# Editing a minibinder against a putative restriction endonuclease domain

The target is a putative restriction endonuclease domain-containing protein from the Terrabacteria group.

Target sequence: MAQSALPHGLPTVEEYLEMEETATVRHEYVGGMIYAMVGATKRHNQIGLNIASRLLGAARGGPCRVYASDVKLRASDDAIYYPDVMVACEPEDDPLVEHKPCLVVEVASPSTESIDRREKMLAYRKTPTLQAYLIIAQDERRVERHWRDESGEWRQGEAVGEGFVPIPYPESGLPLAEIYEGL

Starting binder sequence: MLSKEERKEIHRKFVEENKDDPMIRYVFVPPDGRVGVFLNSSFNEADKEKIKELKDEGTVINEDLDER

Co-folded model of the target and the binder:
């Protein structure tokens, strides 16, 4: 009874990471809760590729790395996600988990848009290095942008139709025409 | 946002698609429509308490409570 007498908590991040090494589907971790990721549509995938391709081209020769889909982001002590695209410009020693993104991009799913979006927004606002967070609509040409202003306060806005999304790195930004190219 | 009937269908599909996964003990679908799981390898008293909370909040979840 000795060691087993202590109450067990919900899974720790370490227990989640161990499970995730052999999982047949990917899972996100939030505060001891583990959520399975659903499959992406072709449209979802294409949007991610358009953005990643632009960002890779712009990051060439510089310090920033661009990752898509399969790289974990530890957004806080108790939140781990798989962003659709992320950019990190500071050194990172962990080969599997990124801790220091400057940009995170999520392609919205209609079925989980409202609550999942708020939970992730709150977690990302706690990520010290993050300068911008984008939510890309699938059903219309619309990008919701959250960013830190010069004072470090989070701001919110959107670009629609044929607009342009400012991003922290690379400074060239993202035209909506390129985000939705071929769609 | 999602109705209980929509969440029951999401739950049914996920359970059917993953019925052979030995790592999953429970599948739940909260009102936001995400698919959450409880794992066999880490299942404990805190998980049982969380399941009770989820049921009280109206989350769709399977009824199988394996005590091991």

All structures and outcomes here are computed predictions about the binding interface, and none has been measured.

## Design 1: F28Y

The F28Y variant's predicted affinity for the target decreases. The edit adds a hydroxyl to an aromatic ring on the binder's first strand. Neither this design nor the starting binder docks reliably, so the comparison is uncertain and no contact explains it. The starting binder remains the incumbent.

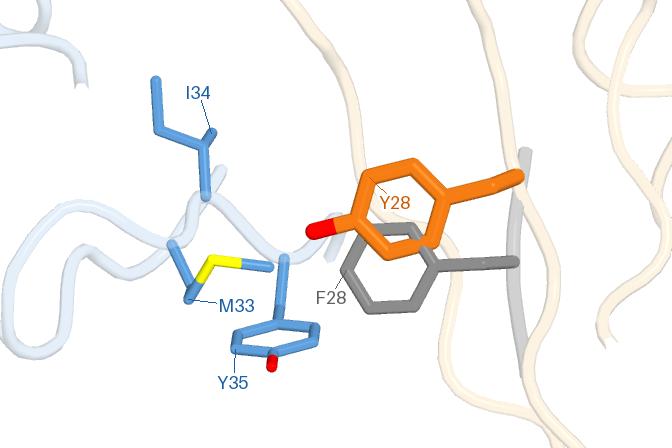
F28Y near target M33, I34 and Y35, with the old side chain gray, the new one orange and the target's residues blue. Here and below, any dashes link polar atoms that lie close in one sampled model; the discussion ignores those that don't recur across predictions.

## Design 2: D32Y

D32Y yields a binder that is predicted to grip the target less firmly than the incumbent. A small acidic loop residue becomes a large aromatic one. The binder's placement is still unresolved, so we cannot tell whether bulk or lost charge matters. D32 stays.

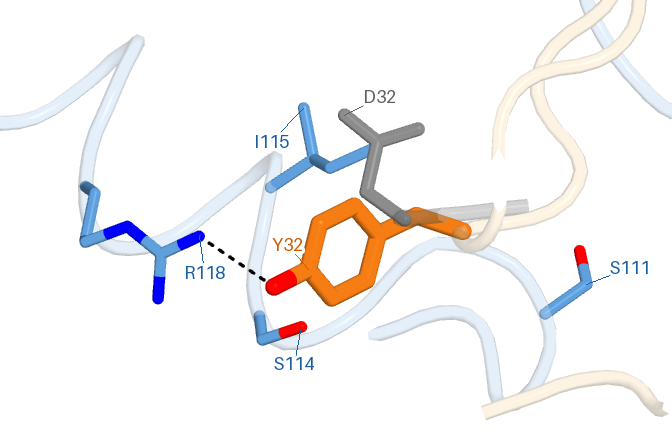
D32Y near target S111, S114, I115 and R118.

## Design 3: G36N and D47E

With G36N and D47E applied, predicted binding is reduced. The first edit adds a side chain to the binder's second strand, and the second lengthens an acid on its second helix. With no trustworthy docking on either side of the comparison, the cause is unclear. The pair is dropped.

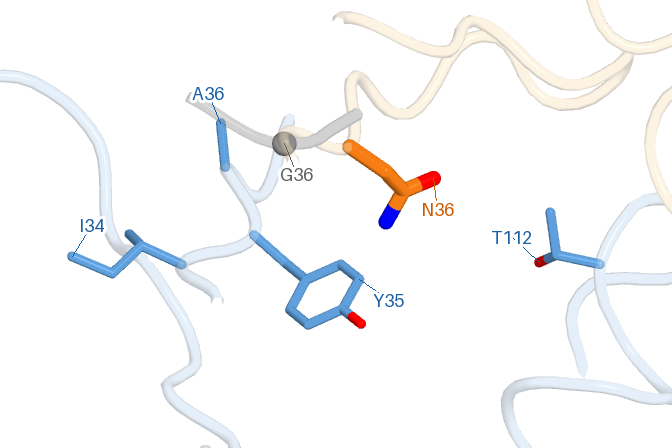
G36N near target I34, Y35, A36 and T112.

## Design 4: D47E

If D47E alone were made, binding would be expected to improve greatly. The binder now settles into a defined position, with E47 grazing target loop residues L10 and P11. Glutamate reaches one methylene farther than aspartate, but so light a contact hardly explains so large a gain. The comparison does suggest that G36N was the liability in design 3. This design becomes the incumbent.

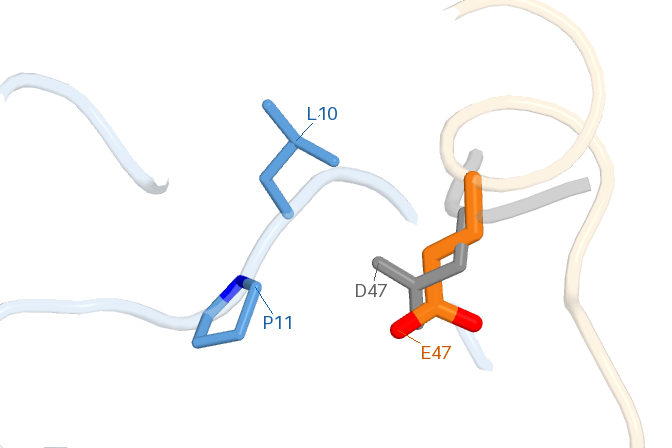
D47E beside target L10 and P11.

## Design 5: D21E

Once D21E is introduced, the design becomes a weaker binder in the prediction. Either acid at this loop position hydrogen-bonds to target T24. The losses lie elsewhere: binder D32 leaves target I115, and binder K50 leaves target L10. Perhaps keeping the hydrogen bond with a longer side chain nudges the rest of the binder out of place. D21 is kept.

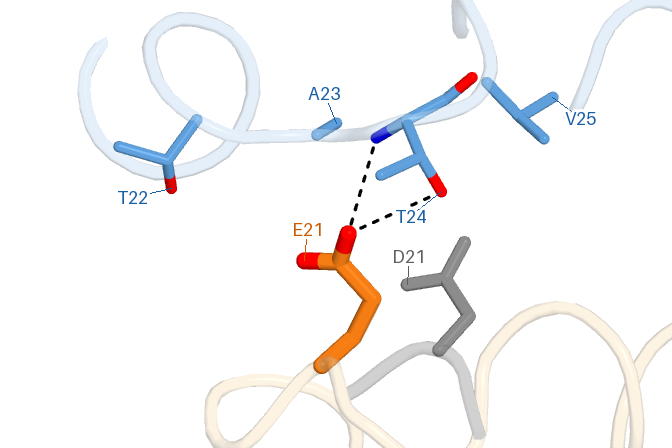
D21E beside target T22, A23, T24 and V25.

## Design 6: P30T and E47F

The P30T and E47F variant's computed affinity decreases sharply. In the incumbent, loop residue P30 makes no lasting contact and E47 only brushes target L10 and P11. The variant cannot be placed reliably. Losing proline may loosen the loop, or phenylalanine may be too bulky at position 47, but this design cannot separate the two. Neither edit is kept.

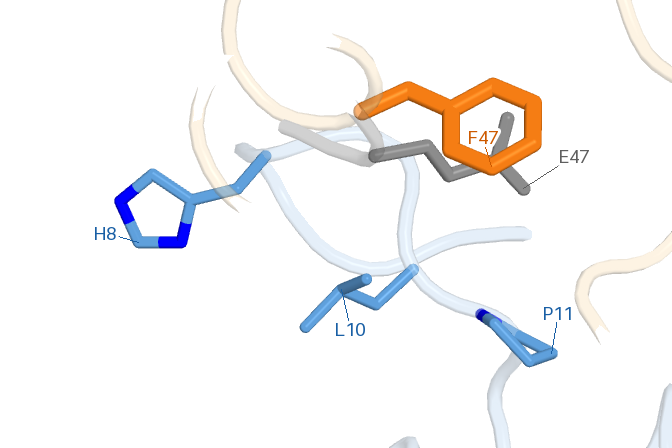
E47F near target H8, L10 and P11.

## Design 7: R34K and A46I

R34K with A46I yields a binder that is modelled to grip the target far less firmly. The incumbent's loop residue R34 lies against target Y35 and D116 and forms salt bridges with D116 and E119, while A46, on the second helix, rests on target G9. After the edits, the docking is no longer dependable. Lysine keeps the charge but lacks arginine's flat guanidinium group, and isoleucine may crowd a spot where alanine fits. Either could contribute, and both are discarded.

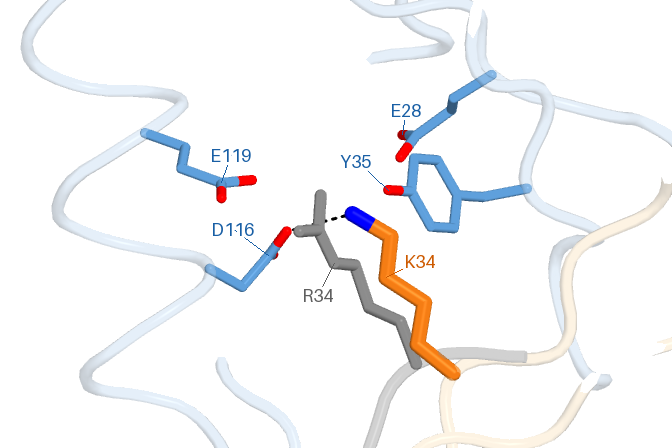
R34K near target E28, Y35, D116 and E119.

## Design 8: D21S, A46G and K50E

With D21S, A46G and K50E applied, predicted binding is greatly reduced. All three original residues touch the target: D21 hydrogen-bonds to T24, A46 meets G9, and K50, on the second helix, lies across L10 and M33. The variant has no well-defined binding position. It removes one charge, reverses another and puts a flexible glycine in a helix, so no single edit can be blamed. The incumbent stands.

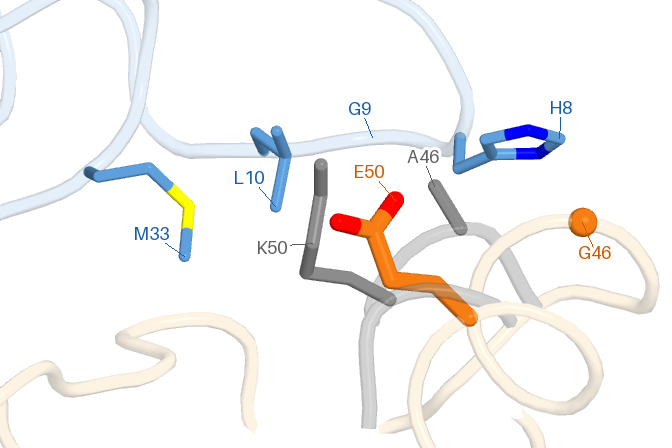
K50E and A46G near target H8, G9, L10 and M33.

## Design 9: K50I

If K50I were made, predicted binding would be badly compromised. Isoleucine contacts target L10 and M33 just as lysine does, but binder A46, a helical turn away, loses target G9. Lysine's flexible hydrocarbon stem can already cover nonpolar surface, and a stiffer, branched side chain may seat the helix less well. A hydrophobic neighbourhood does not guarantee that a more hydrophobic residue helps. K50 stays.

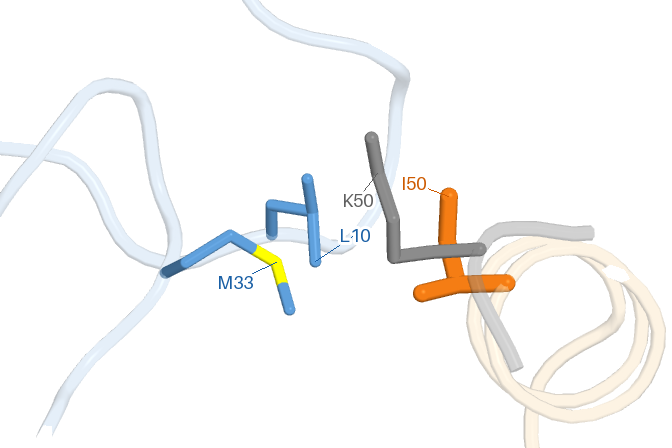
K50I beside target L10 and M33.

## Design 10: H11Q and S42I

Once H11Q and S42I are introduced, the design becomes a tighter binder in the model. Position 11, on the binder's first helix, has no persistent contact before or after. In the loop, I42 meets target P11, which serine does not hold, plausibly burying nonpolar surface.

The binder also repositions: its E47 closes on target P11, while its M23 and K50 lose their packing with target M19 and L10, respectively. I42 is a tempting explanation for the gain, but it is not tested alone. Both edits enter the incumbent.

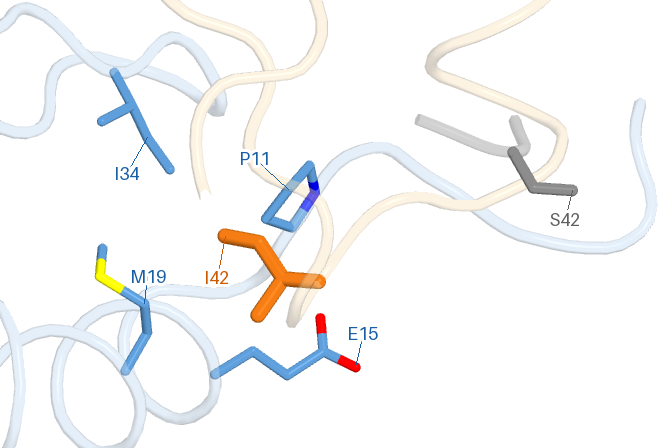
S42I beside target P11, E15, M19 and I34, with the old binder laid onto the new pose.

## Design 11: M23N, N44G and I61R

The M23N, N44G and I61R variant's predicted affinity increases. All three are loop positions, and none of the new residues holds the target. M23's faint touch on target M19 goes, as does N44's hydrogen bond to the backbone of target G9, while position 61 has no regular contact either way.

Elsewhere, binder F38 gains target M33, and binder E47 trades target P11 for L10. The benefit may therefore be indirect, and it cannot be assigned to one edit. All three are carried forward.

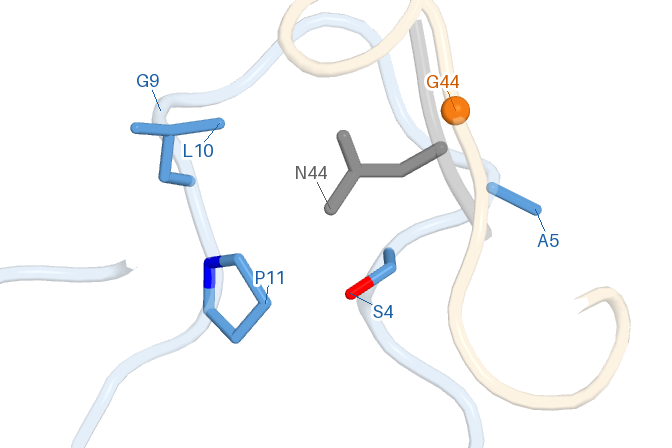
N44G near target S4, A5, G9, L10 and P11.

## Design 12: G36S

G36S yields a binder expected to grip the target much less firmly than the incumbent. Glycine sits lightly against target strand residues I34 and Y35. Serine presses on Y35 and the binder moves, so that its F28 loses target M33 and Y35 and its L2 loses target S111. Together with the G36N result, this suggests that there is little room for a side chain where the two strands meet. G36 is retained.

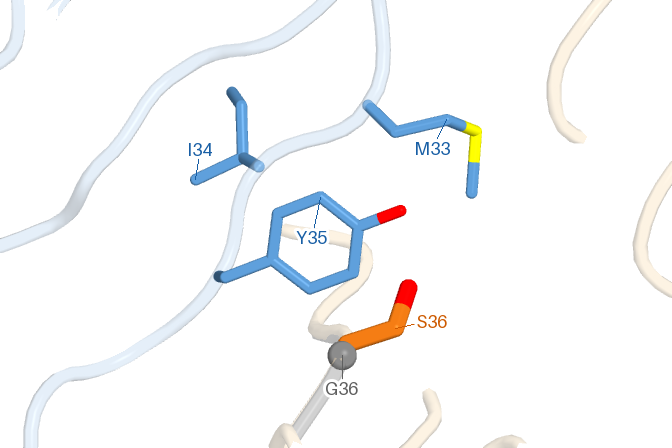
G36S beside target M33, I34 and Y35.

## Design 13: G33Q

With G33Q applied, computed binding is greatly reduced. Binder G33 just skims target S111, and with glutamine there the binder no longer finds a convincing position. The loop may need a backbone shape that glycine adopts easily, or it may lack space for glutamine. That slight contact alone does not explain the loss. G33 stays.

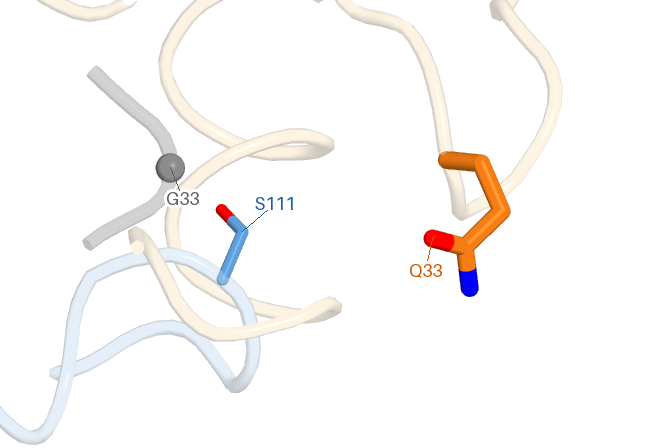
G33Q near target S111, with the variant laid onto the earlier design's pose.

## Design 14: R34K and I42L

If R34K and I42L were made, binding would be expected to suffer. The incumbent's R34 contacts target Y35 and I115 and forms a salt bridge with E119. K34 keeps Y35 and E119 but exchanges I115 for contact and a salt bridge with D116. L42 keeps isoleucine's contacts with target P11 and E15 and adds M19.

Elsewhere, binder M1 gains target I115, binder L2 loses target S111, and binder D32 comes up against target D116. Repulsion between those two acids may offset the new contacts. Lysine still permits docking here, which casts some suspicion on A46I in design 7, although the backgrounds differ. Neither edit is kept.

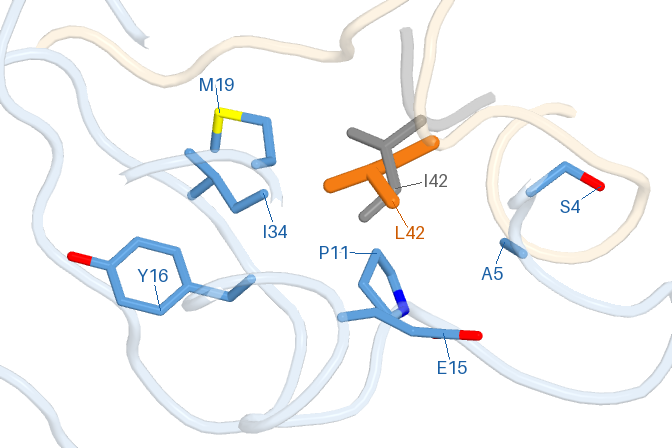
I42L near target P11, E15, Y16, M19 and I34.

## Design 15: G44N and E47S

Once G44N and E47S are introduced, the design is predicted to be a tighter binder. Restoring asparagine recovers the hydrogen bond to the backbone of target G9. S47 only grazes target L10 and P11, whereas glutamate rests against L10, and binder I42 gains target I34.

The recovered bond may anchor the loop, suggesting that design 11 improved despite N44G, though neither edit is isolated here. Position 47 evidently does not need a long or charged side chain in this setting. This design becomes the incumbent.

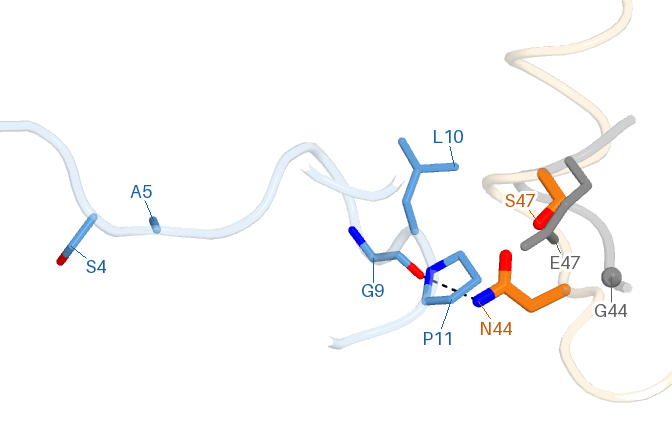
E47S and G44N near target S4, A5, G9, L10 and P11.

## Design 16: F14L and P30R

The F14L and P30R variant's modelled affinity decreases steeply. F14, on the binder's first helix, contacts target A36, and the smaller leucine loses that hold. P30 only brushes target Y35, whereas R30 lies against it, hydrogen-bonds to it and forms a salt bridge with target E119. Meanwhile, binder R34 loses target I115.

The new polar contacts apparently cannot make up for the lost packing or the removal of proline's rigidity, though the edits cannot be judged separately. Both are dropped.

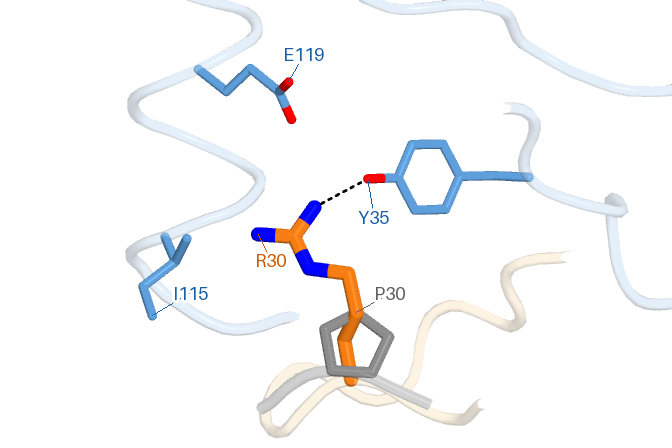
P30R beside target Y35, I115 and E119.

## What the predictions favor

The best design overall is design 15, which docks with confidence and is predicted to bind far better than the start. Its net edits are H11Q, M23N, S42I, D47S and I61R.

Final binder sequence: MLSKEERKEIQRKFVEENKDDPNIRYVFVPPDGRVGVFLNSIFNEASKEKIKELKDEGTVRNEDLDER

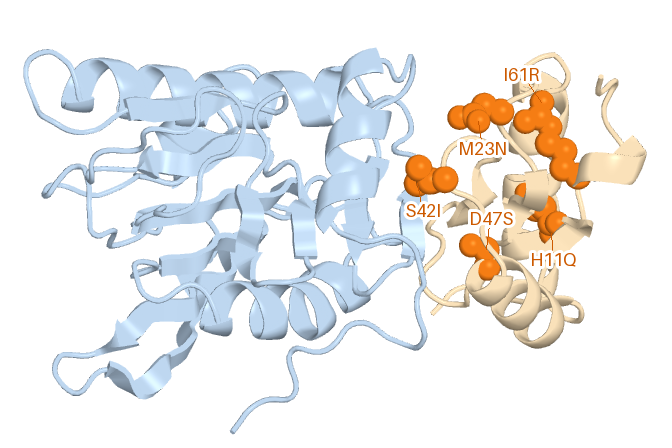
The final complex, with the target pale blue, the binder pale orange and side chains that differ from the start as orange spheres.

The predictions favor a binder that pairs with the target's strand from M33 to A36. Binder V35 and V37 make backbone hydrogen bonds with target A36 and I34, respectively, and G36 between them is best left as glycine. Aromatic side chains cover this strand: F14 on target A36, F28 on M33 and Y35, and F38 on M33. Branched hydrophobic residues extend the interface, with L39 on target M19 and H27, and I42 on P11, E15, M19 and I34.

At one edge, the favored designs keep arginine at 34, against target Y35 and I115 and paired with E119, while binder D32 rests on I115. At the other, binder N44 hydrogen-bonds to the backbone of target G9, a small A46 fits against G9 and L10, and the flexible K50 reaches M33. Position 47 accommodates glutamate or, alongside N44, serine.

The predictions argue against adding side chains at binder G33 or G36, putting isoleucine at 50 and lengthening D21. More tentatively, they disfavor replacing P30 or A46, shrinking F14 and bringing an acid close to target D116. A new contact seems to help only when the rest of the interface stays well seated.